# Substitutions in a minibinder against a DUF1440 protein

The target is a DUF1440 domain-containing protein from Burkholderiales.

Target sequence: MHPYLKDIVSGSLAGGLSMLVLALRGRAEKGSAVAPLNAPSHWLHGERALRQTRPSWRYTATGALIHHASALMWGGIFNRLIGKRGPATHPAKLAAGAAVMTAVAALVDFKMVPERLTPGFQHHLSRKSLVLTYGAFAAGLALAAMATRAQASRDGKTVQ

Starting binder: SKEEAKLLLKLLYLASQYFVDPSEEIKEKIKEVMSEFGISEEEQEFLIAFLEVEGSFFTNEEQKKEYLKYVKAFIEALEEDI

Co-folded model of the target and the binder:
Amino acid sequence: MHPYLKDIVSGSLAGGLSMLVLALRGRAEKGSAVAPLNAPSHWLHGERALRQTRPSWRYTATGALIHHASALMWGGIFNRLIGKRGPATHPAKLAAGAAVMTAVAALVDFKMVPERLTPGFQHHLSRKSLVLTYGAFAAGLALAAMATRAQASRDGKTVQ
Amino acid sequence: SKEEAKLLLKLLYLASQYFVDPSEEIKEKIKEVMSEFGISEEEQEFLIAFLEVEGSFFTNEEQKKEYLKYVKAFIEALEEDI
């Protein structure tokens, strides 16, 4: 598989699954499934984005794109780290690597970047909901790696 | 709650399938679960559109088959713990 396609698949799974948890927890905690998705658009729209609770092209699509782009970045970094471990890596190590990568991403997202570059949805969601969201992100990274690794391992086994 | 956890797992399983098999059957099941959580039809439209974009990057049929095997095993393992 081409390296960039692998990064895109990993980021898409992590971003998609975490997006669903964001929506469910936003509905449960704030009465709006899209408020956590609107929040990342505060990179472009400022604090007004943090008050948006309805779907819109201006806030919801922009927020989702920013979330997706961030997921692609972390997926690419994760895939570079897995490449150093070799193609025959056991699935449990892939899951552990995904968990570690996700913890690093959460640290960066909430403690290291300026407030403008935070995801924004930490203003809507409890710590429990944030843990669930990043858990779904980690699951997405692990599932993508397991699917890709199984394919590569089979292909590499026949070479001599 | 247990019921909410089971619905969340069902949604994640359906979405994981939808990424590689964007059929109308699975889409309708996803909408049913979203409706059970109280998500509006307008919000569902946006969420489903992004699921379709996220899934559009799966083009390798062998990778899709391997992916579905791990999704099924993962979900079944989680259901045993509930």
């Amino acid at each position: 598989m081409h390296p960039y396609l692998k990064d895109i698949v990993s980021g898409s799974l992590a971003g998609g699954l975490s997006m669903l948890v964001l929506a469910l927890r936003g509905r449960a905690e704030k009465g709006s499934a899209v408020a956590p998705l609107n929040a990342p658009s505060h990179w472009l729209h400022g604090e007004r984005a943090l008050r948006q609770t309805r779907p819109s092209w201006r806030y919801t699509a922009t927020g989702a794109l920013i979330h997706h782009a961030s997921a692609l970045m972390w997926g690419g970094i994760f895939n570079r780290l897995i490449g150093k471990r070799g193609p025959a890596t056991h699935p449990a190590k892939l899951a552990a690597g995904a968990a570690v990568m996700t913890a690093v991403a959460a640290l960066v997202d909430f403690k290291m970047v300026p407030e403008r570059l935070t995801p924004g949805f930490q203003h809507h969601l409890s710590r429990k909901s944030l843990v669930l969201t990043y858990g779904a992100f980690a699951a997405g990274l692990a599932l993508a790696a397991m699917a890709t690794r199984a394919q590569a391992s089979r292909d590499g086994k026949t070479v001599q | 709650s247990k019921e909410e956890a089971k619905l969340l797992l069902k949604l994640l399983y359906l979405a994981s399938q939808y990424f590689v098999d964007p059929s109308e059957e699975i889409k309708e099941k996803i909408k049913e679960v979203m409706s059970e959580f109280g998500i509006s039809e307008e919000e569902q439209e946006f969420l489903i559109a992004f699921l379709e974009v996220e899934g559009s990057f799966f083009t390798n049929e062998e990778q899709k088959k391997e992916y579905l095997k791990y999704v099924k095993a993962f979900i079944e393992a989680l259901e045993e713990d509930i």

All structures and binding effects described here are computed predictions, not experimental measurements.

## L8V + F58W

Binder L8, in helix 1, rests against target L24, while the loop residue F58 covers target V9 and L13. Substituting both leaves predicted binding essentially unchanged, so the starting design remains the baseline. V8 still reaches L24, and W58 keeps V9 but loses L13, so the larger ring finds no new partner.

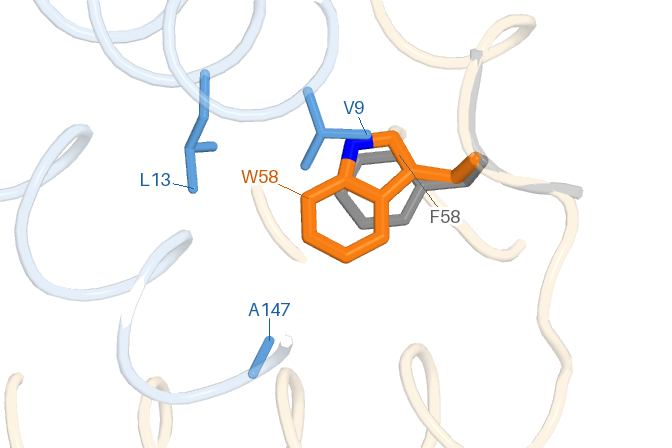
F58W beside target V9, L13 and A147, with the old side chain gray, the new one orange and target residues blue. Only one of the repeated predictions is pictured each time, with dashes for its possible hydrogen bonds; the discussion ignores those that don't recur across predictions.

## E43D + L47Q

In binder helix 3, E43 hydrogen-bonds to the backbone of target A33 and lies against A33, V34 and P55. L47 contacts target M19 and A23. This candidate is a far poorer predicted binder, with no reliable placement on the target. Aspartate may be too short for the hydrogen bond, and glutamine may be too polar for its hydrophobic surroundings.

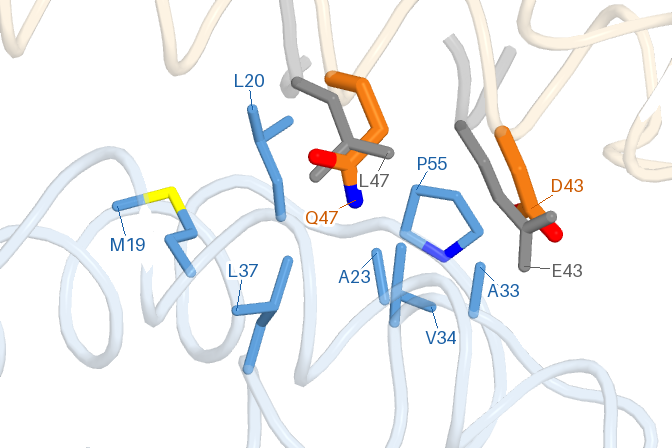
E43D + L47Q among target M19, L20, A23, A33, V34, L37 and P55.

## A15M + T59Q

Binder A15 only grazes target L20, as T59 does target L5. Enlarging both is predicted to weaken binding severely, and the model cannot settle on a bound arrangement. Light contact need not mean spare room, though crowding is only a guess here.

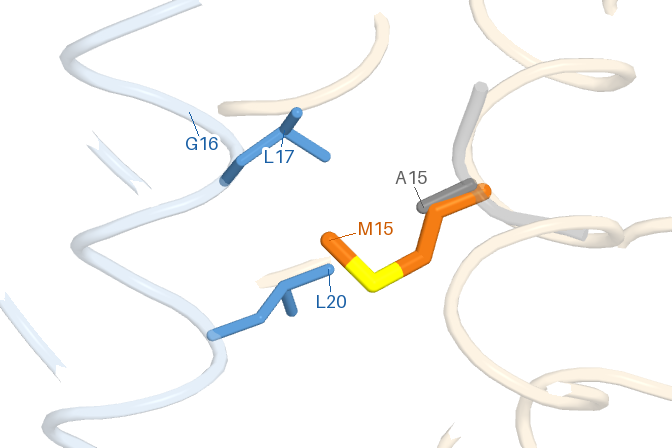
A15M, overlaid on the baseline's pose, near target G16, L17 and L20.

## I39H

I39, in the loop before binder helix 3, nestles against target R27 and A33. With histidine there, the candidate comes out far behind in the prediction and has no convincing docking geometry. A flat, polar ring probably substitutes badly for a branched aliphatic side chain here.

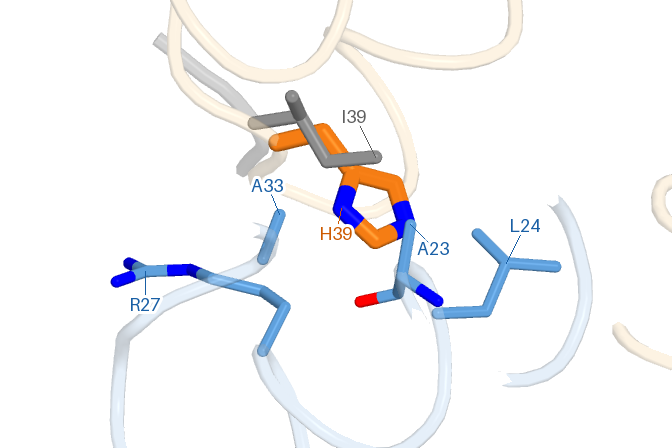
I39H, overlaid on the baseline's pose, near target A23, L24, R27 and A33.

## F46W + F57A

Both phenylalanines belong to binder helix 3, F46 lying on target P55, S56 and T60, and F57 on target I8. The modelled interface improves greatly, and this becomes the baseline. W46 keeps the old contacts and extends to target W57 and A61, while A57 touches both I8 and V9. Binder F50 also gains target L37 and T60. The broader indole and the smaller residue at 57 may together let the helix seat more closely.

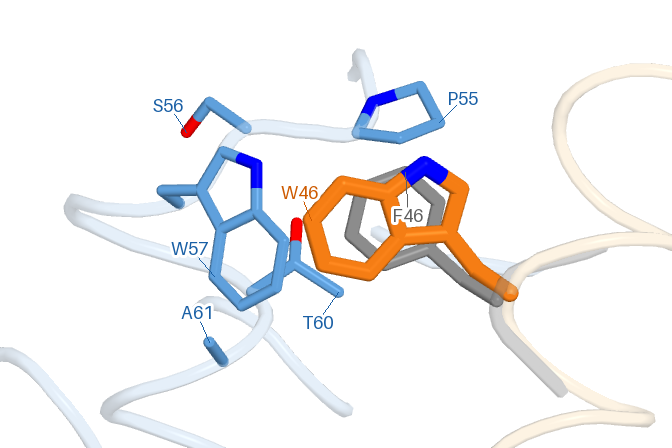
F46W against target P55, S56, W57, T60 and A61.

## Y67F + V71S

In binder helix 4, Y67 touches target L13 and L143, and V71 also meets L143. The pair is expected to hurt binding and is dropped. Both replacements keep those partners, but binder Y70 loses a hydrogen bond to target R149 and F74 leaves L143. Serine is plausibly a poor match for leucine, although the missing tyrosine hydroxyl could also matter.

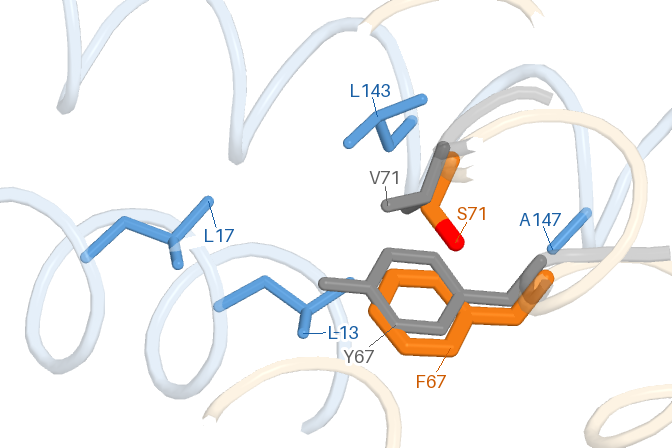
Y67F + V71S near target L13, L17, L143 and A147.

## N60D + Q63Y

Binder loop residue N60 leans on target Q151. Q63, in helix 4, contacts target V9 and A147 and hydrogen-bonds to T148. The candidate is a better predicted binder, and both substitutions carry forward. D60 now hydrogen-bonds to Q151, while Y63 spans target M1, V9, A147 and T148 and hydrogen-bonds to the A144 backbone. Tyrosine seems suited to a site offering both nonpolar surface and a polar partner, but D60 may share the credit.

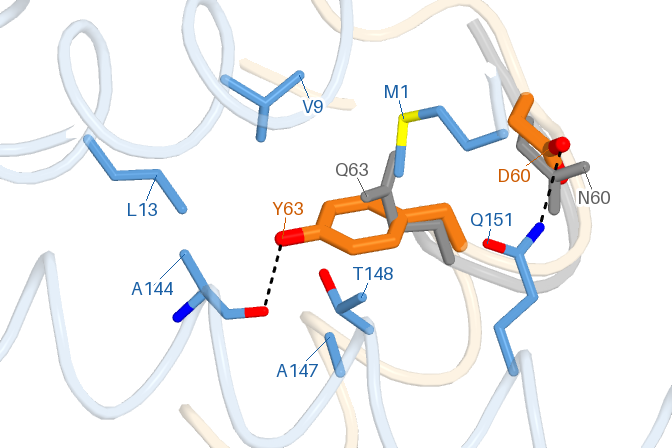
N60D + Q63Y among target M1, V9, L13, A144, A147, T148 and Q151.

## L11F + K65R

Binder L11 sits against target L20 and L24, whereas K65 has no persistent partner on the target. Here the modelled interface deteriorates sharply. F11 touches the same leucines and R65 stays unengaged, yet binder L12, L51 and E54 lose contacts, and E62 comes near the like-charged target D155. The bulkier ring may shift the whole binder.

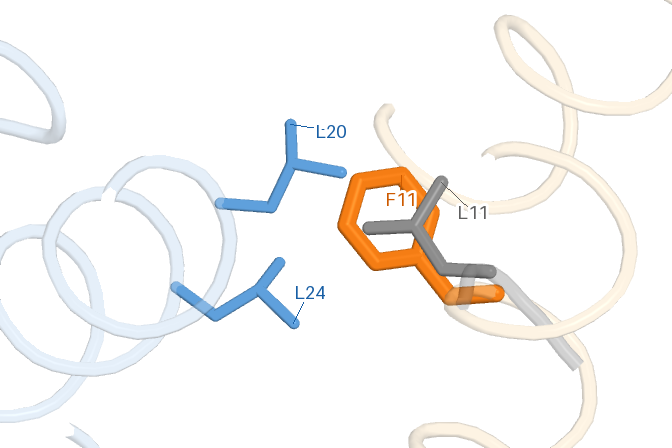
L11F beside target L20 and L24.

## E43D + E62F

Binder E43 still hydrogen-bonds to the target's A33 backbone, and E62 forms a salt bridge with target R154. Replacing both is predicted to weaken binding drastically, leaving no trustworthy complex. Phenylalanine cannot make the salt bridge. E43D has now accompanied two such results, which casts suspicion on the shorter side chain without isolating it.

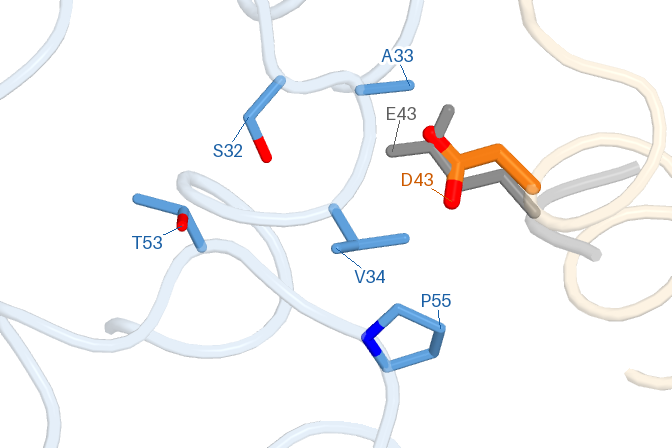
E43D near target S32, A33, V34, T53 and P55.

## L11R + K65L

The baseline has binder L11 on target L20 and L24, and K65 without a lasting contact. This pairing falls far behind in the prediction. Neither new residue engages the target consistently, binder L8 moves from target L24 to L132, and E54 loses target S12 and H68. A long, charged side chain probably fits poorly beside the leucines, though position 65 may contribute.

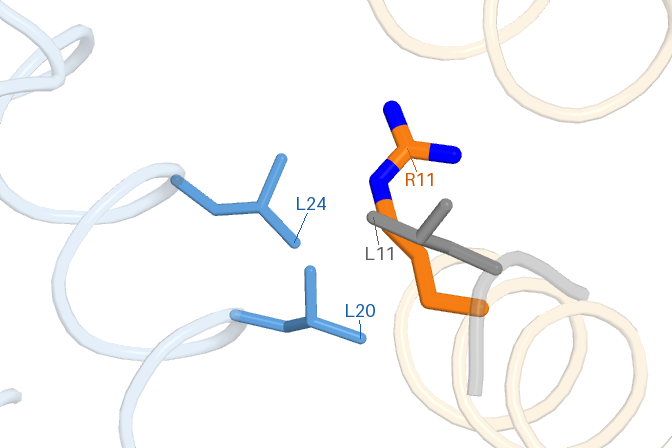
L11R beside target L20 and L24.

## E54S

Binder E54, in helix 3, lies against target S12, G16 and H68, without the hydrogen bonds it made in the starting design. Serine is predicted to strengthen binding and joins the baseline. S54 touches only S12, while binder F19 gains target G16 and L17. Removing a sizeable charged group that lacks hydrogen-bond partners probably lowers the cost of burial and allows closer packing nearby.

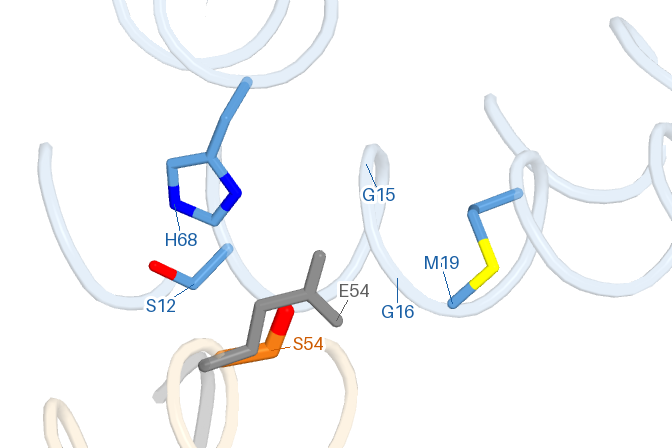
E54S near target S12, G15, G16, M19 and H68.

## L11A

This candidate trims binder L11, still resting on target L20 and L24, to a methyl group. It comes out ahead in the prediction and becomes the baseline. A11 merely brushes the leucines, binder L12 shifts from target L20 to V21, and E43 adds a hydrogen bond to the target's V34 backbone. Binder L47 and L51 lose some packing. Together with the phenylalanine and arginine results, this suggests that bulk at position 11 hinders seating.

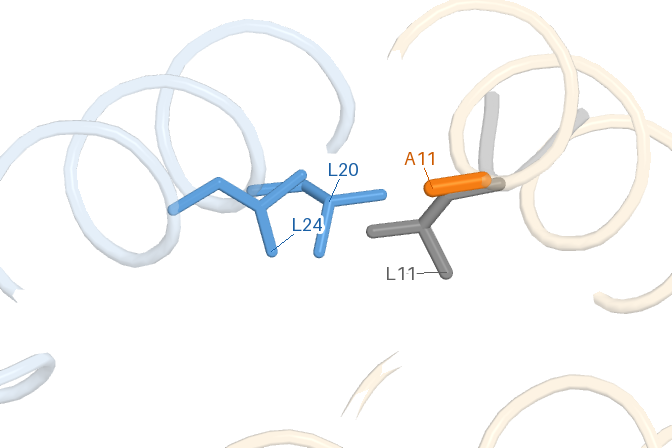
L11A beside target L20 and L24.

## V71Y

Binder V71 contacts target L143. Tyrosine makes this a much poorer predicted binder, and valine stays. The ring hardly reaches L143, and binder E43 and Y63 lose hydrogen bonds to target V34 and T148 respectively, despite new contacts along helix 1. Considering serine as well, the position appears to prefer a compact hydrophobic residue.

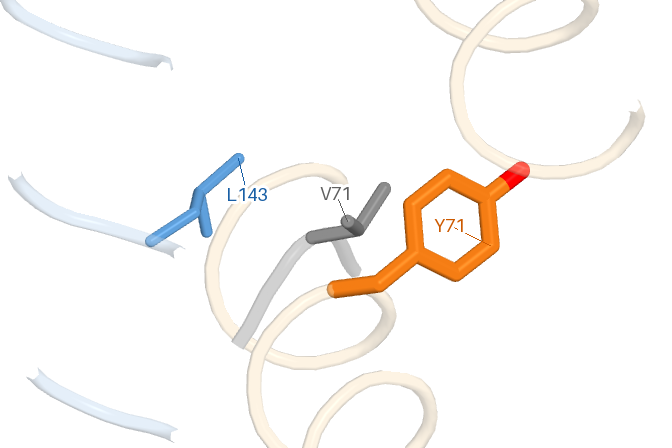
V71Y beside target L143.

## A57N + D60W

Binder A57 fits against target I8 and V9, and D60 hydrogen-bonds to target Q151. The modelled interface deteriorates, so neither substitution is kept. N57 retains only I8, and W60 trades the hydrogen bond for target V9 and L13. Binder Y63 loses V9 and its bond to the A144 backbone, hinting that the added bulk displaces it.

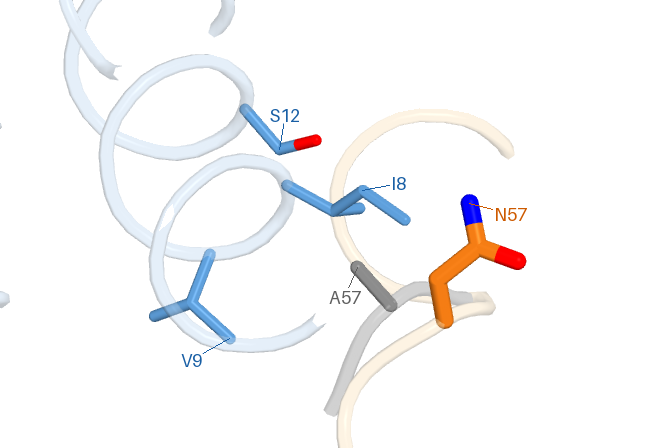
A57N near target I8, V9 and S12.

## F19W

Binder F19, in helix 1, covers target L13, G16 and L17. Tryptophan is expected to hurt binding badly and is discarded. W19 contacts V9 and L13 instead, while binder A57 loses target I8, F58 loses L13, and Y63 loses its hydrogen bond to T148. The indole seems too large for the space over G16 and disturbs its neighbours.

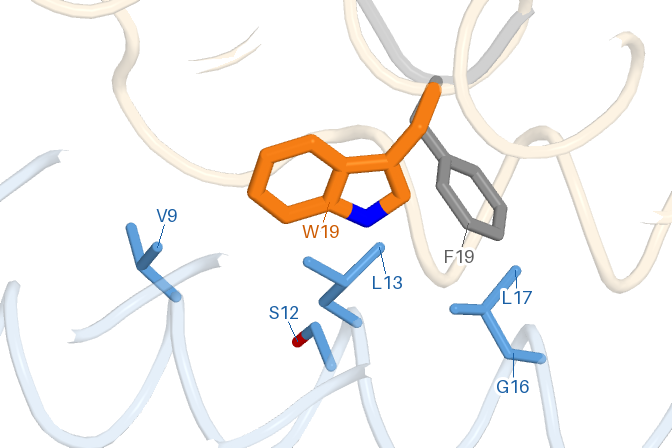
F19W among target V9, S12, L13, G16 and L17.

## The final design and what the target wants

The best design carries L11A + F46W + E54S + F57A + N60D + Q63Y and is a far better predicted binder than the start.

Final binder: SKEEAKLLLKALYLASQYFVDPSEEIKEKIKEVMSEFGISEEEQEWLIAFLEVSGSAFTDEEYKKEYLKYVKAFIEALEEDI

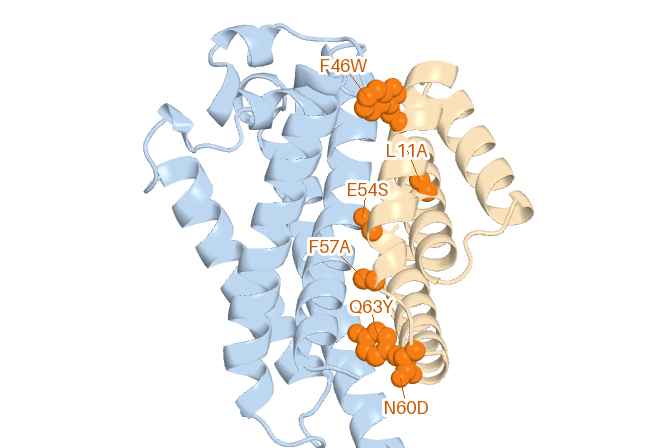
The final complex, with the target pale blue, the binder pale orange and substituted side chains as orange spheres.

The predictions favor hydrophobic side chains sized to their sites. On the binder, that means phenylalanine at 19 over target L13, G16 and L17, isoleucine at 39 against R27 and A33, and valine at 71 against L143. Binder L47, F50 and L51 cover the surface around target M19 and A23. Tryptophan at 46 and tyrosine at 63 appear to suit broader patches, though each arrived with another substitution. Small residues are favored at 11 and 54, and probably at 57.

The binder's polar contacts worth preserving run from E43 to the target's A33 and V34 backbone, from D60 to Q151, from Y63 to A144 and T148, and from E62 and E66 to R154. The predictions argue against larger rings at 19 and 71 and histidine at 39. Less certainly, because the evidence comes from paired substitutions, they also disfavor bulk at 11, a shorter acid at 43, and polar residues at 47 and 71.